Q: The target is a DUF4180 domain-containing protein from Eubacteriales: MKHKILESKDKTKVVRIEDESIVISDEQSFLDLFMTIAYETGENKFIISKDNLTEEFFHLSNKIAGNILQKLINYKMKLAIIGDFSNHESNALNAFIYECNQGNDIFFVESEIEALNRLSNS
The starting nanobody, numbered sequentially: QWQLVESGGGLVQAGGSLRLSCTASGFTVSSRMMGWYRQTAGNEREWVAFISKGGNARYADSVKGRFTISRDNAKNTVYLQMNSLKPEDTAVYYCAAFIKELLELSWGQGTPVTVSS

Structure prediction before any mutation:
Amino acid sequence: MKHKILESKDKTKVVRIEDESIVISDEQSFLDLFMTIAYETGENKFIISKDNLTEEFFHLSNKIAGNILQKLINYKMKLAIIGDFSNHESNALNAFIYECNQGNDIFFVESEIEALNRLSNS
Amino acid sequence: QWQLVESGGGLVQAGGSLRLSCTASGFTVSSRMMGWYRQTAGNEREWVAFISKGGNARYADSVKGRFTISRDNAKNTVYLQMNSLKPEDTAVYYCAAFIKELLELSWGQGTPVTVSS
């Protein structure tokens, strides 16, 4: 899969996934992808685009986002998702994004620079 | 059983102030992200403010500088201090708690606020 290694000012290495063909639709597709790239790179901090997630990820009642978050925690992985999150309509989704951004495991951000900053401090 | 009870709404002149209260039962307000929302007739609920478990606040652009969210852990209560009120602030105000285990918001019954010109 297409990816690059980014390095923050404090020398934290982060894997930026740049493959538009990658689709994360559930916790199994999440594990298949991130366990493979973690093994190949030796890294545990990742950046993806919002476009790498199915829309179902953002429908919280189907448990996809919750299950993926639990796997991030269990496997000591960190994830930043780059996209426009200002226009989501669901109040539950907005609350979830805010809660995640106050934590240390998954971040919803608008730029690669912000993604790298959040991950280097996680 | 989680419950949220809002109070402090009412009628106020433009430029005035109100403080809304939200008293929780069944959980501790400091253990959850808490928020305030508001709703006008025929519209979806609009986010107003969040307070994180750690006490960090965030506000909608329309209320920044005028509204302050806070909490009193001894009273298990979250507040919304609303200053410099405008007619556009007229709405039913709802307290909410984020249920992380369900990825859902739990809502109070709402307290109506009317700002007259």
């Amino acid at each position: 899969m297409k990816h690059k290694i980014l390095e923050s000012k404090d020398k934290t290495k982060v894997v930026r996934i740049e493959d538009e063909s990658i689709v994360i639709s559930d916790e199994q597709s999440f594990l298949d992808l991130f366990m493979t790239i973690a093994y190949e790179t030796g890294e545990n901090k990742f950046i993806i685009s919002k476009d790498n997630l199915t829309e179902e990820f953002f429908h919280l009642s189907n448990k996809i986002a919750g299950n993926i978050l639990q796997k991030l925690i269990n496997y000591k992985m960190k994830l930043a998702i780059i996209g426009d999150f200002s226009n989501h309509e669901s109040n539950a989704l907005n609350a979830f994004i805010y809660e995640c951004n106050q934590g240390n495991d998954i971040f919803f951000v608008e730029s690669e620079i912000e993604a790298l900053n959040r991950l280097s401090n996680s | 059983q989680w419950q949220l009870v809002e109070s402090g709404g009412g009628l106020v002149q433009a430029g005035g102030s109100l403080r809304l209260s939200c008293t929780a039962s069944g959980f501790t307000v400091s253990s959850r992200m808490m928020g305030w929302y508001r709703q006008t007739a025929g519209n979806e609920r609009e986010w107003v403010a969040f307070i994180s478990k750690g006490g960090n606040a965030r506000y909608a652009d329309s209320v920044k500088g005028r509204f302050t969210i806070s909490r009193d852990n001894a009273k298990n209560t979250v507040y919304l201090q609303m200053n410099s009120l405008k007619p556009e602030d007229t709405a039913v105000y709802y307290c909410a708690a984020f249920i992380k285990e369900l990825l859902e918001l739990s809502w109070g019954q709402g307290t109506p606020v009317t700002v007259s010109s």

A: All structures and binding outcomes here are computed predictions, not measurements.

Q: How does L103I look for binding?

A: Poor; predicted binding deteriorates sharply. In the starting design, L103 in CDR3 rests against the target's hydrophobic L60 and F96. Isoleucine is just as large but branches closer to the backbone, and it yields no reliable pose, so shape probably matters here.

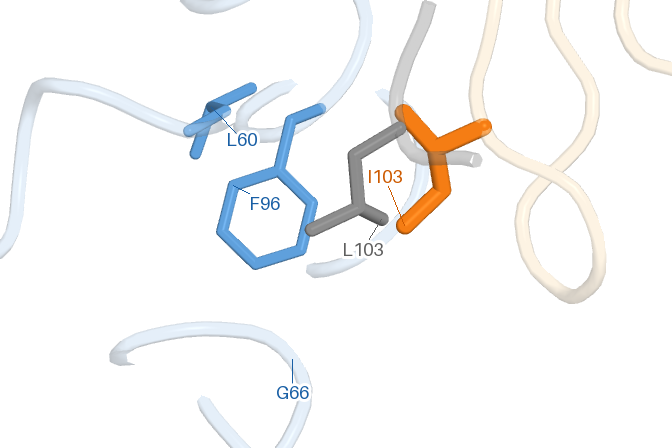
L103I near target L60, G66 and F96, with the old side chain gray, the new one orange and target residues blue. In every panel, a dashed line is a polar contact in that particular model; a bond that most other predictions lack is treated as absent in the text.

Q: Does the L105V variant retain less affinity than the current lead?

A: Yes, it is predicted to retain far less. L105 in CDR3 lies along target N91, A92 and A95. The variant cannot be placed with confidence, perhaps because the shorter valine fails to reach those small helical alanines.

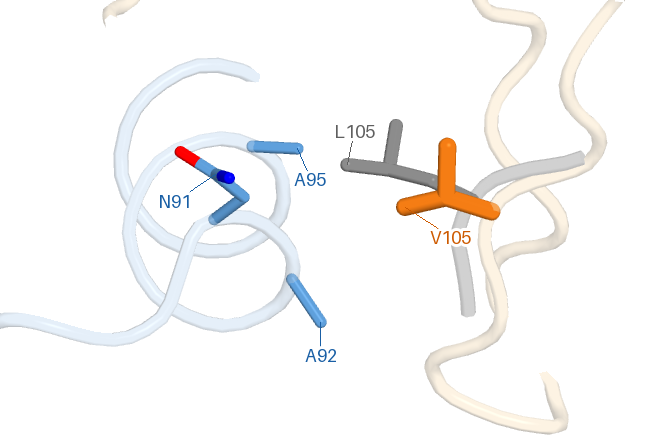
L105V beside target N91, A92 and A95.

Q: I need a binder at least as good as the current lead. Does F98M clear that bar?

A: No, its predicted binding falls far short. The binder's F98, in CDR3, covers target A95, F96 and E99. Methionine keeps the hydrophobic character yet gives no dependable complex, suggesting that the flat, rigid ring matters.

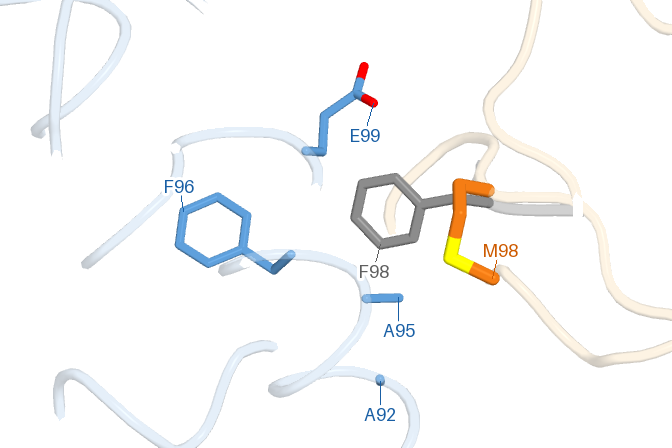
F98M with target A92, A95, F96 and E99.

Q: Does binding get worse or better with L103T?

A: Much worse, the predictions say, and no clear pose emerges. Threonine is smaller and more polar than leucine, probably a poor partner for target L60 and F96. It also shares isoleucine's early branching.

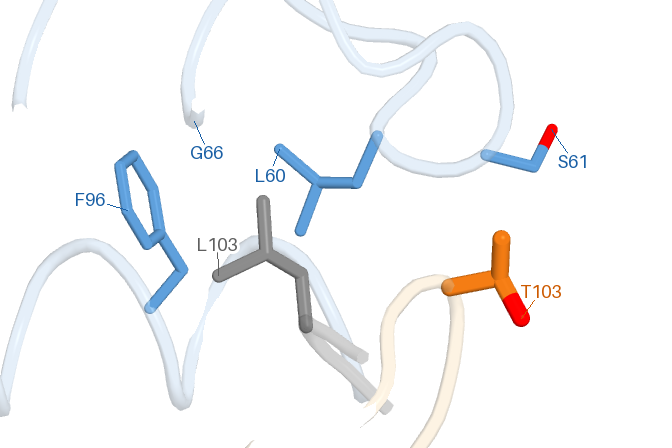
L103T near target L60, S61, G66 and F96.

Q: Describe the change in predicted affinity resulting from I51T.

A: Predicted affinity falls steeply, and the binder's placement becomes uncertain. I51 in CDR2 only grazes target Y98, so contacts don't explain the loss. Isoleucine may instead support the nanobody's own fold.

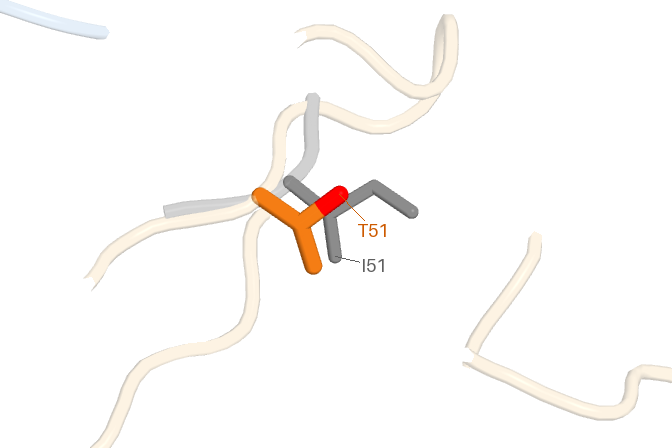
I51T, with no target residue near enough to draw.

Q: How does F98K look for binding?

A: Poor; modelled binding deteriorates badly, with no trustworthy pose. Lysine could in principle pair with target E99, but that apparently cannot make up for removing the ring from target A95 and F96.

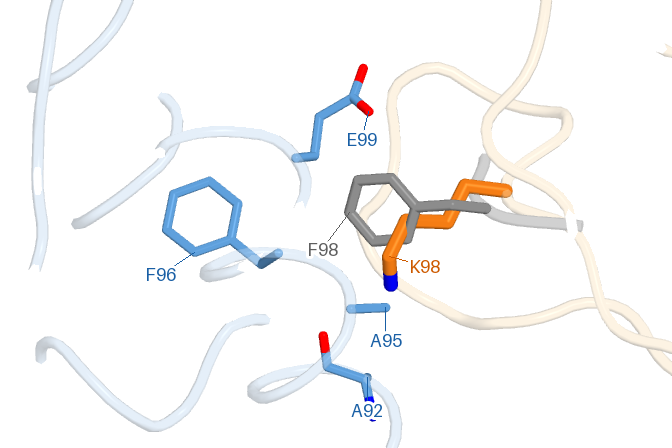
F98K among target A92, A95, F96 and E99.

Q: Does M33V retain less affinity than the current lead?

A: No, it is predicted to hold more, and it becomes the current lead. M33 in CDR1 contacts target A95 and Y98, whereas valine contacts Y98 and E99. The binder's S52 also gains a backbone hydrogen bond with target Y98. A compact side chain may let the neighboring loop settle closer to the helix.

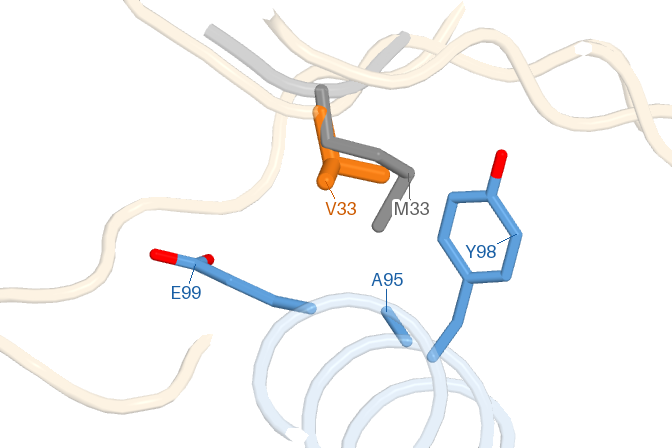
M33V beside target A95, Y98 and E99.

Q: Does F50Y at least match the current lead?

A: No, it falls well short in predicted binding. F50 in CDR2 sits against target N94, A95 and Y98. Tyrosine adds only a hydroxyl, yet no convincing pose results; there may be neither room nor a hydrogen-bond partner for it.

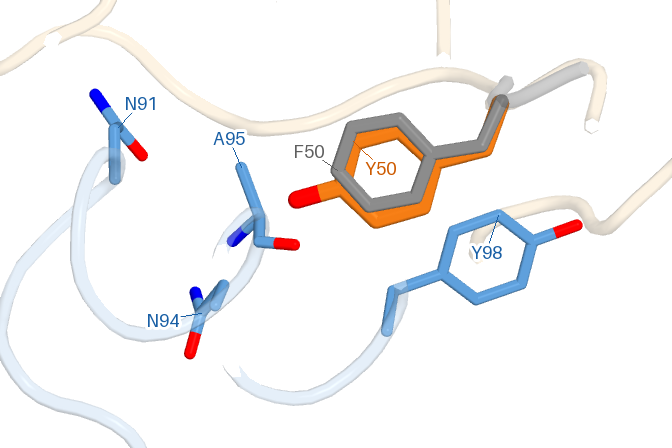
F50Y with target N91, N94, A95 and Y98.

Q: Is binding worse or better with F98N+K100Y?

A: It is expected to be far worse. In the current lead, the binder's F98 meets target A95, F96 and E99, and its K100 meets E99; the variant has no reliable pose. Losing F98 is a plausible cause, given earlier variants, but the two replacements cannot be separated.

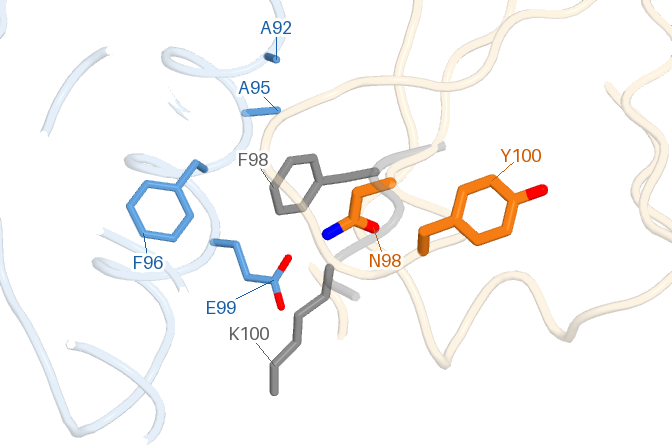
F98N+K100Y near target A92, A95, F96 and E99.

Q: What happens to predicted affinity with K100F?

A: Predicted affinity rises, and K100F joins M33V in the current lead. Lysine at this CDR3 position touches only target E99. Phenylalanine keeps that contact and adds L69, F96 and C100, while the binder's F98 gains target A92. The ring appears to cover a hydrophobic patch that lysine leaves unused.

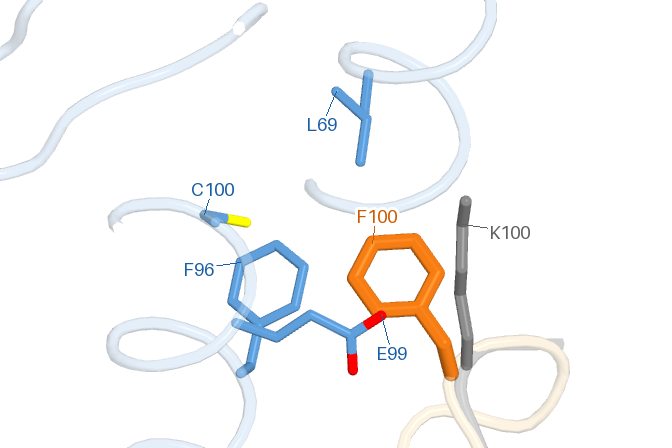
K100F with target L69, F96, E99 and C100.

Q: How does S52L+F98M look for binding?

A: Poor; computed binding deteriorates greatly, leaving the pose unresolved. The binder's S52 nestles against target Y98 and Q102, with a backbone hydrogen bond to the former, and leucine might crowd that spot. However, F98M removes the ring from target A92, A95, F96 and E99 and is damaging alone, so the effect of S52L is unknown.

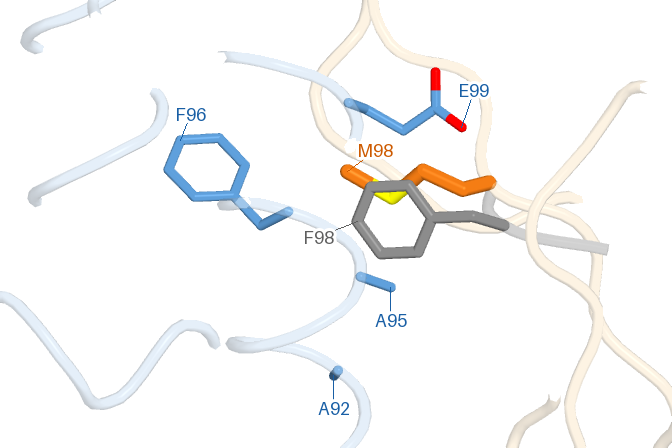
F98M beside target A92, A95, F96 and E99.

Q: Does V33Y retain less affinity than the current lead?

A: Yes, far less is predicted. Valine fits against target Y98 and E99, while tyrosine gives no credible complex. Since valine also beats methionine, space here is probably limited.

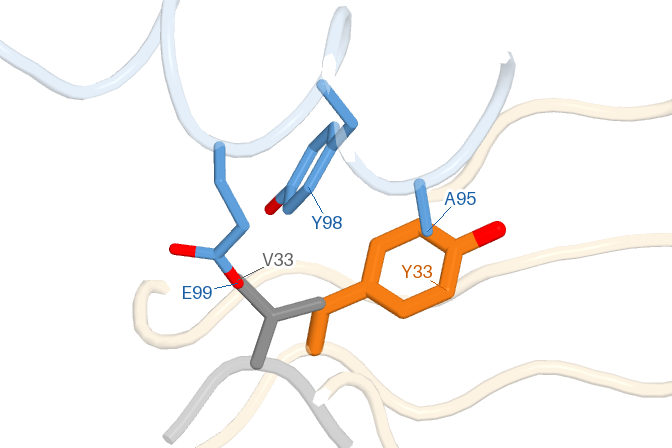
V33Y near target A95, Y98 and E99.

Q: I need something no weaker than the current lead. Does F50W qualify?

A: No, its modelled binding falls far short. Tryptophan still touches target A95 and Y98 but loses N94, although the binder's L105 regains target A95. These modest shifts hardly explain so large a drop. Taken with F50Y, the result suggests a site sized for phenylalanine.

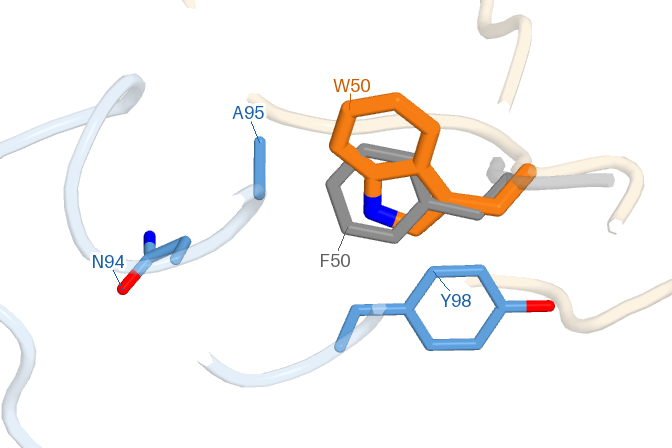
F50W with target N94, A95 and Y98.

Q: Does binding get worse or better with R32Y+R58K?

A: Better, by prediction, and both replacements enter the current lead. Position 32 in CDR1 makes no consistent target contact with either side chain, and position 58 in CDR2 leans on target Y98 as either arginine or lysine. The contacts don't explain the gain, and neither replacement can be credited alone.

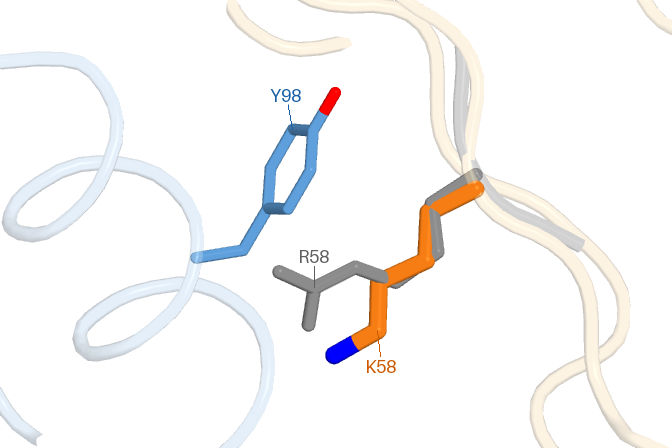
R58K beside target Y98.

Q: Describe the change in predicted affinity with F100R.

A: Predicted affinity falls. Arginine still reaches target L69 and E99 but loses F96 and C100. The binder's R45 also loses its backbone hydrogen bond with target N91, and its F98 parts from target A92. As with lysine, a positive charge near target E99 seems worth less than covering the hydrophobic patch.

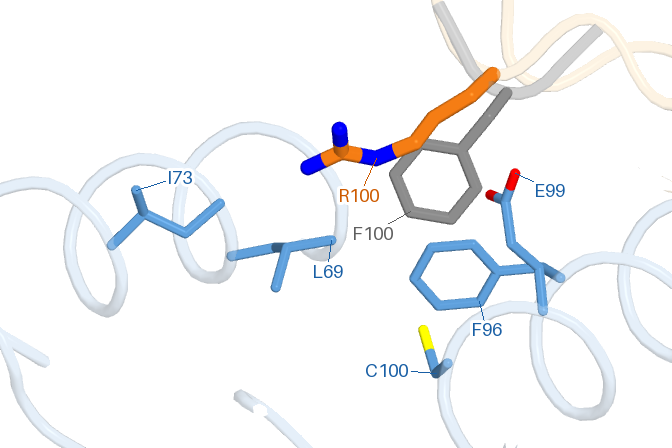
F100R among target L69, I73, F96, E99 and C100.

Q: How does V33Y+I51F look for binding?

A: Poor; predicted binding deteriorates severely, with no dependable pose. In the current lead, V33 contacts target Y98 and E99, while I51 merely brushes that tyrosine. V33Y is already very harmful alone, possibly through crowding, so this says little about I51F.

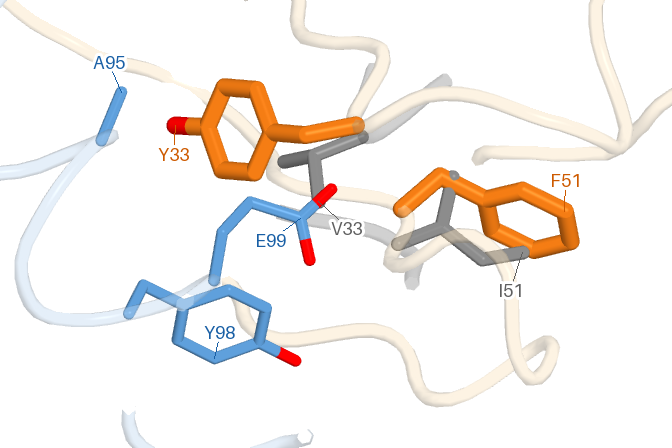
V33Y+I51F near target A95, Y98 and E99.

Q: Which design ranks highest overall?

A: The one carrying R32Y+M33V+R58K+K100F, which has a confidently modelled interface and far better predicted binding than the start: QWQLVESGGGLVQAGGSLRLSCTASGFTVSSYVMGWYRQTAGNEREWVAFISKGGNAKYADSVKGRFTISRDNAKNTVYLQMNSLKPEDTAVYYCAAFIFELLELSWGQGTPVTVSS

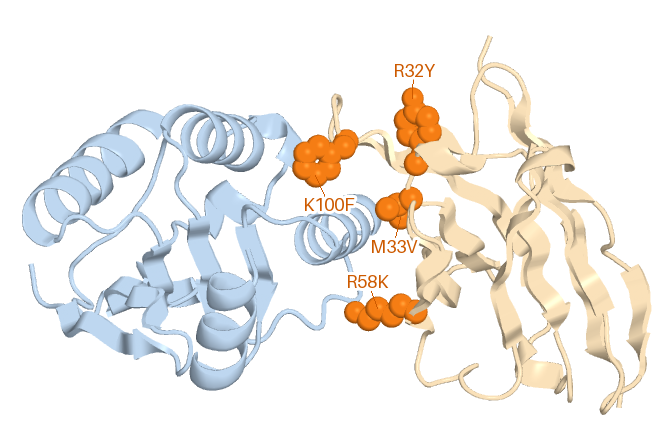
The whole final complex, with the target pale blue, the binder pale orange and side chains that differ from the start as orange spheres.

Q: What does this target want from a binder?

A: The predictions favor closely fitted hydrophobic side chains along the target's helical stretch from N91 to Q102. In CDR3, that means phenylalanines at 98 and 100 and leucine at 103, all gathered around target F96. The binder's F100 extends to target L69 and C100, its L103 to target L60, and its L105 covers target N91 and A92.

Around target Y98, they favor a compact valine at binder position 33 and phenylalanine at 50, with S52 and K58 alongside. Polar contacts complete the modelled interface, though none is tested in isolation. The binder's S52 and N56 make backbone hydrogen bonds with target Y98, N56 also bonds to target Q102, and K53 forms a salt bridge with target E99. Framework residues Y37 and R45 meet target N91.

The predictions argue against bulk at binder position 33, larger aromatics at 50, threonine at 51, losing the ring at 98, positive charge at 100, and exchanging leucine at 103 or 105 for a side chain that branches next to the backbone.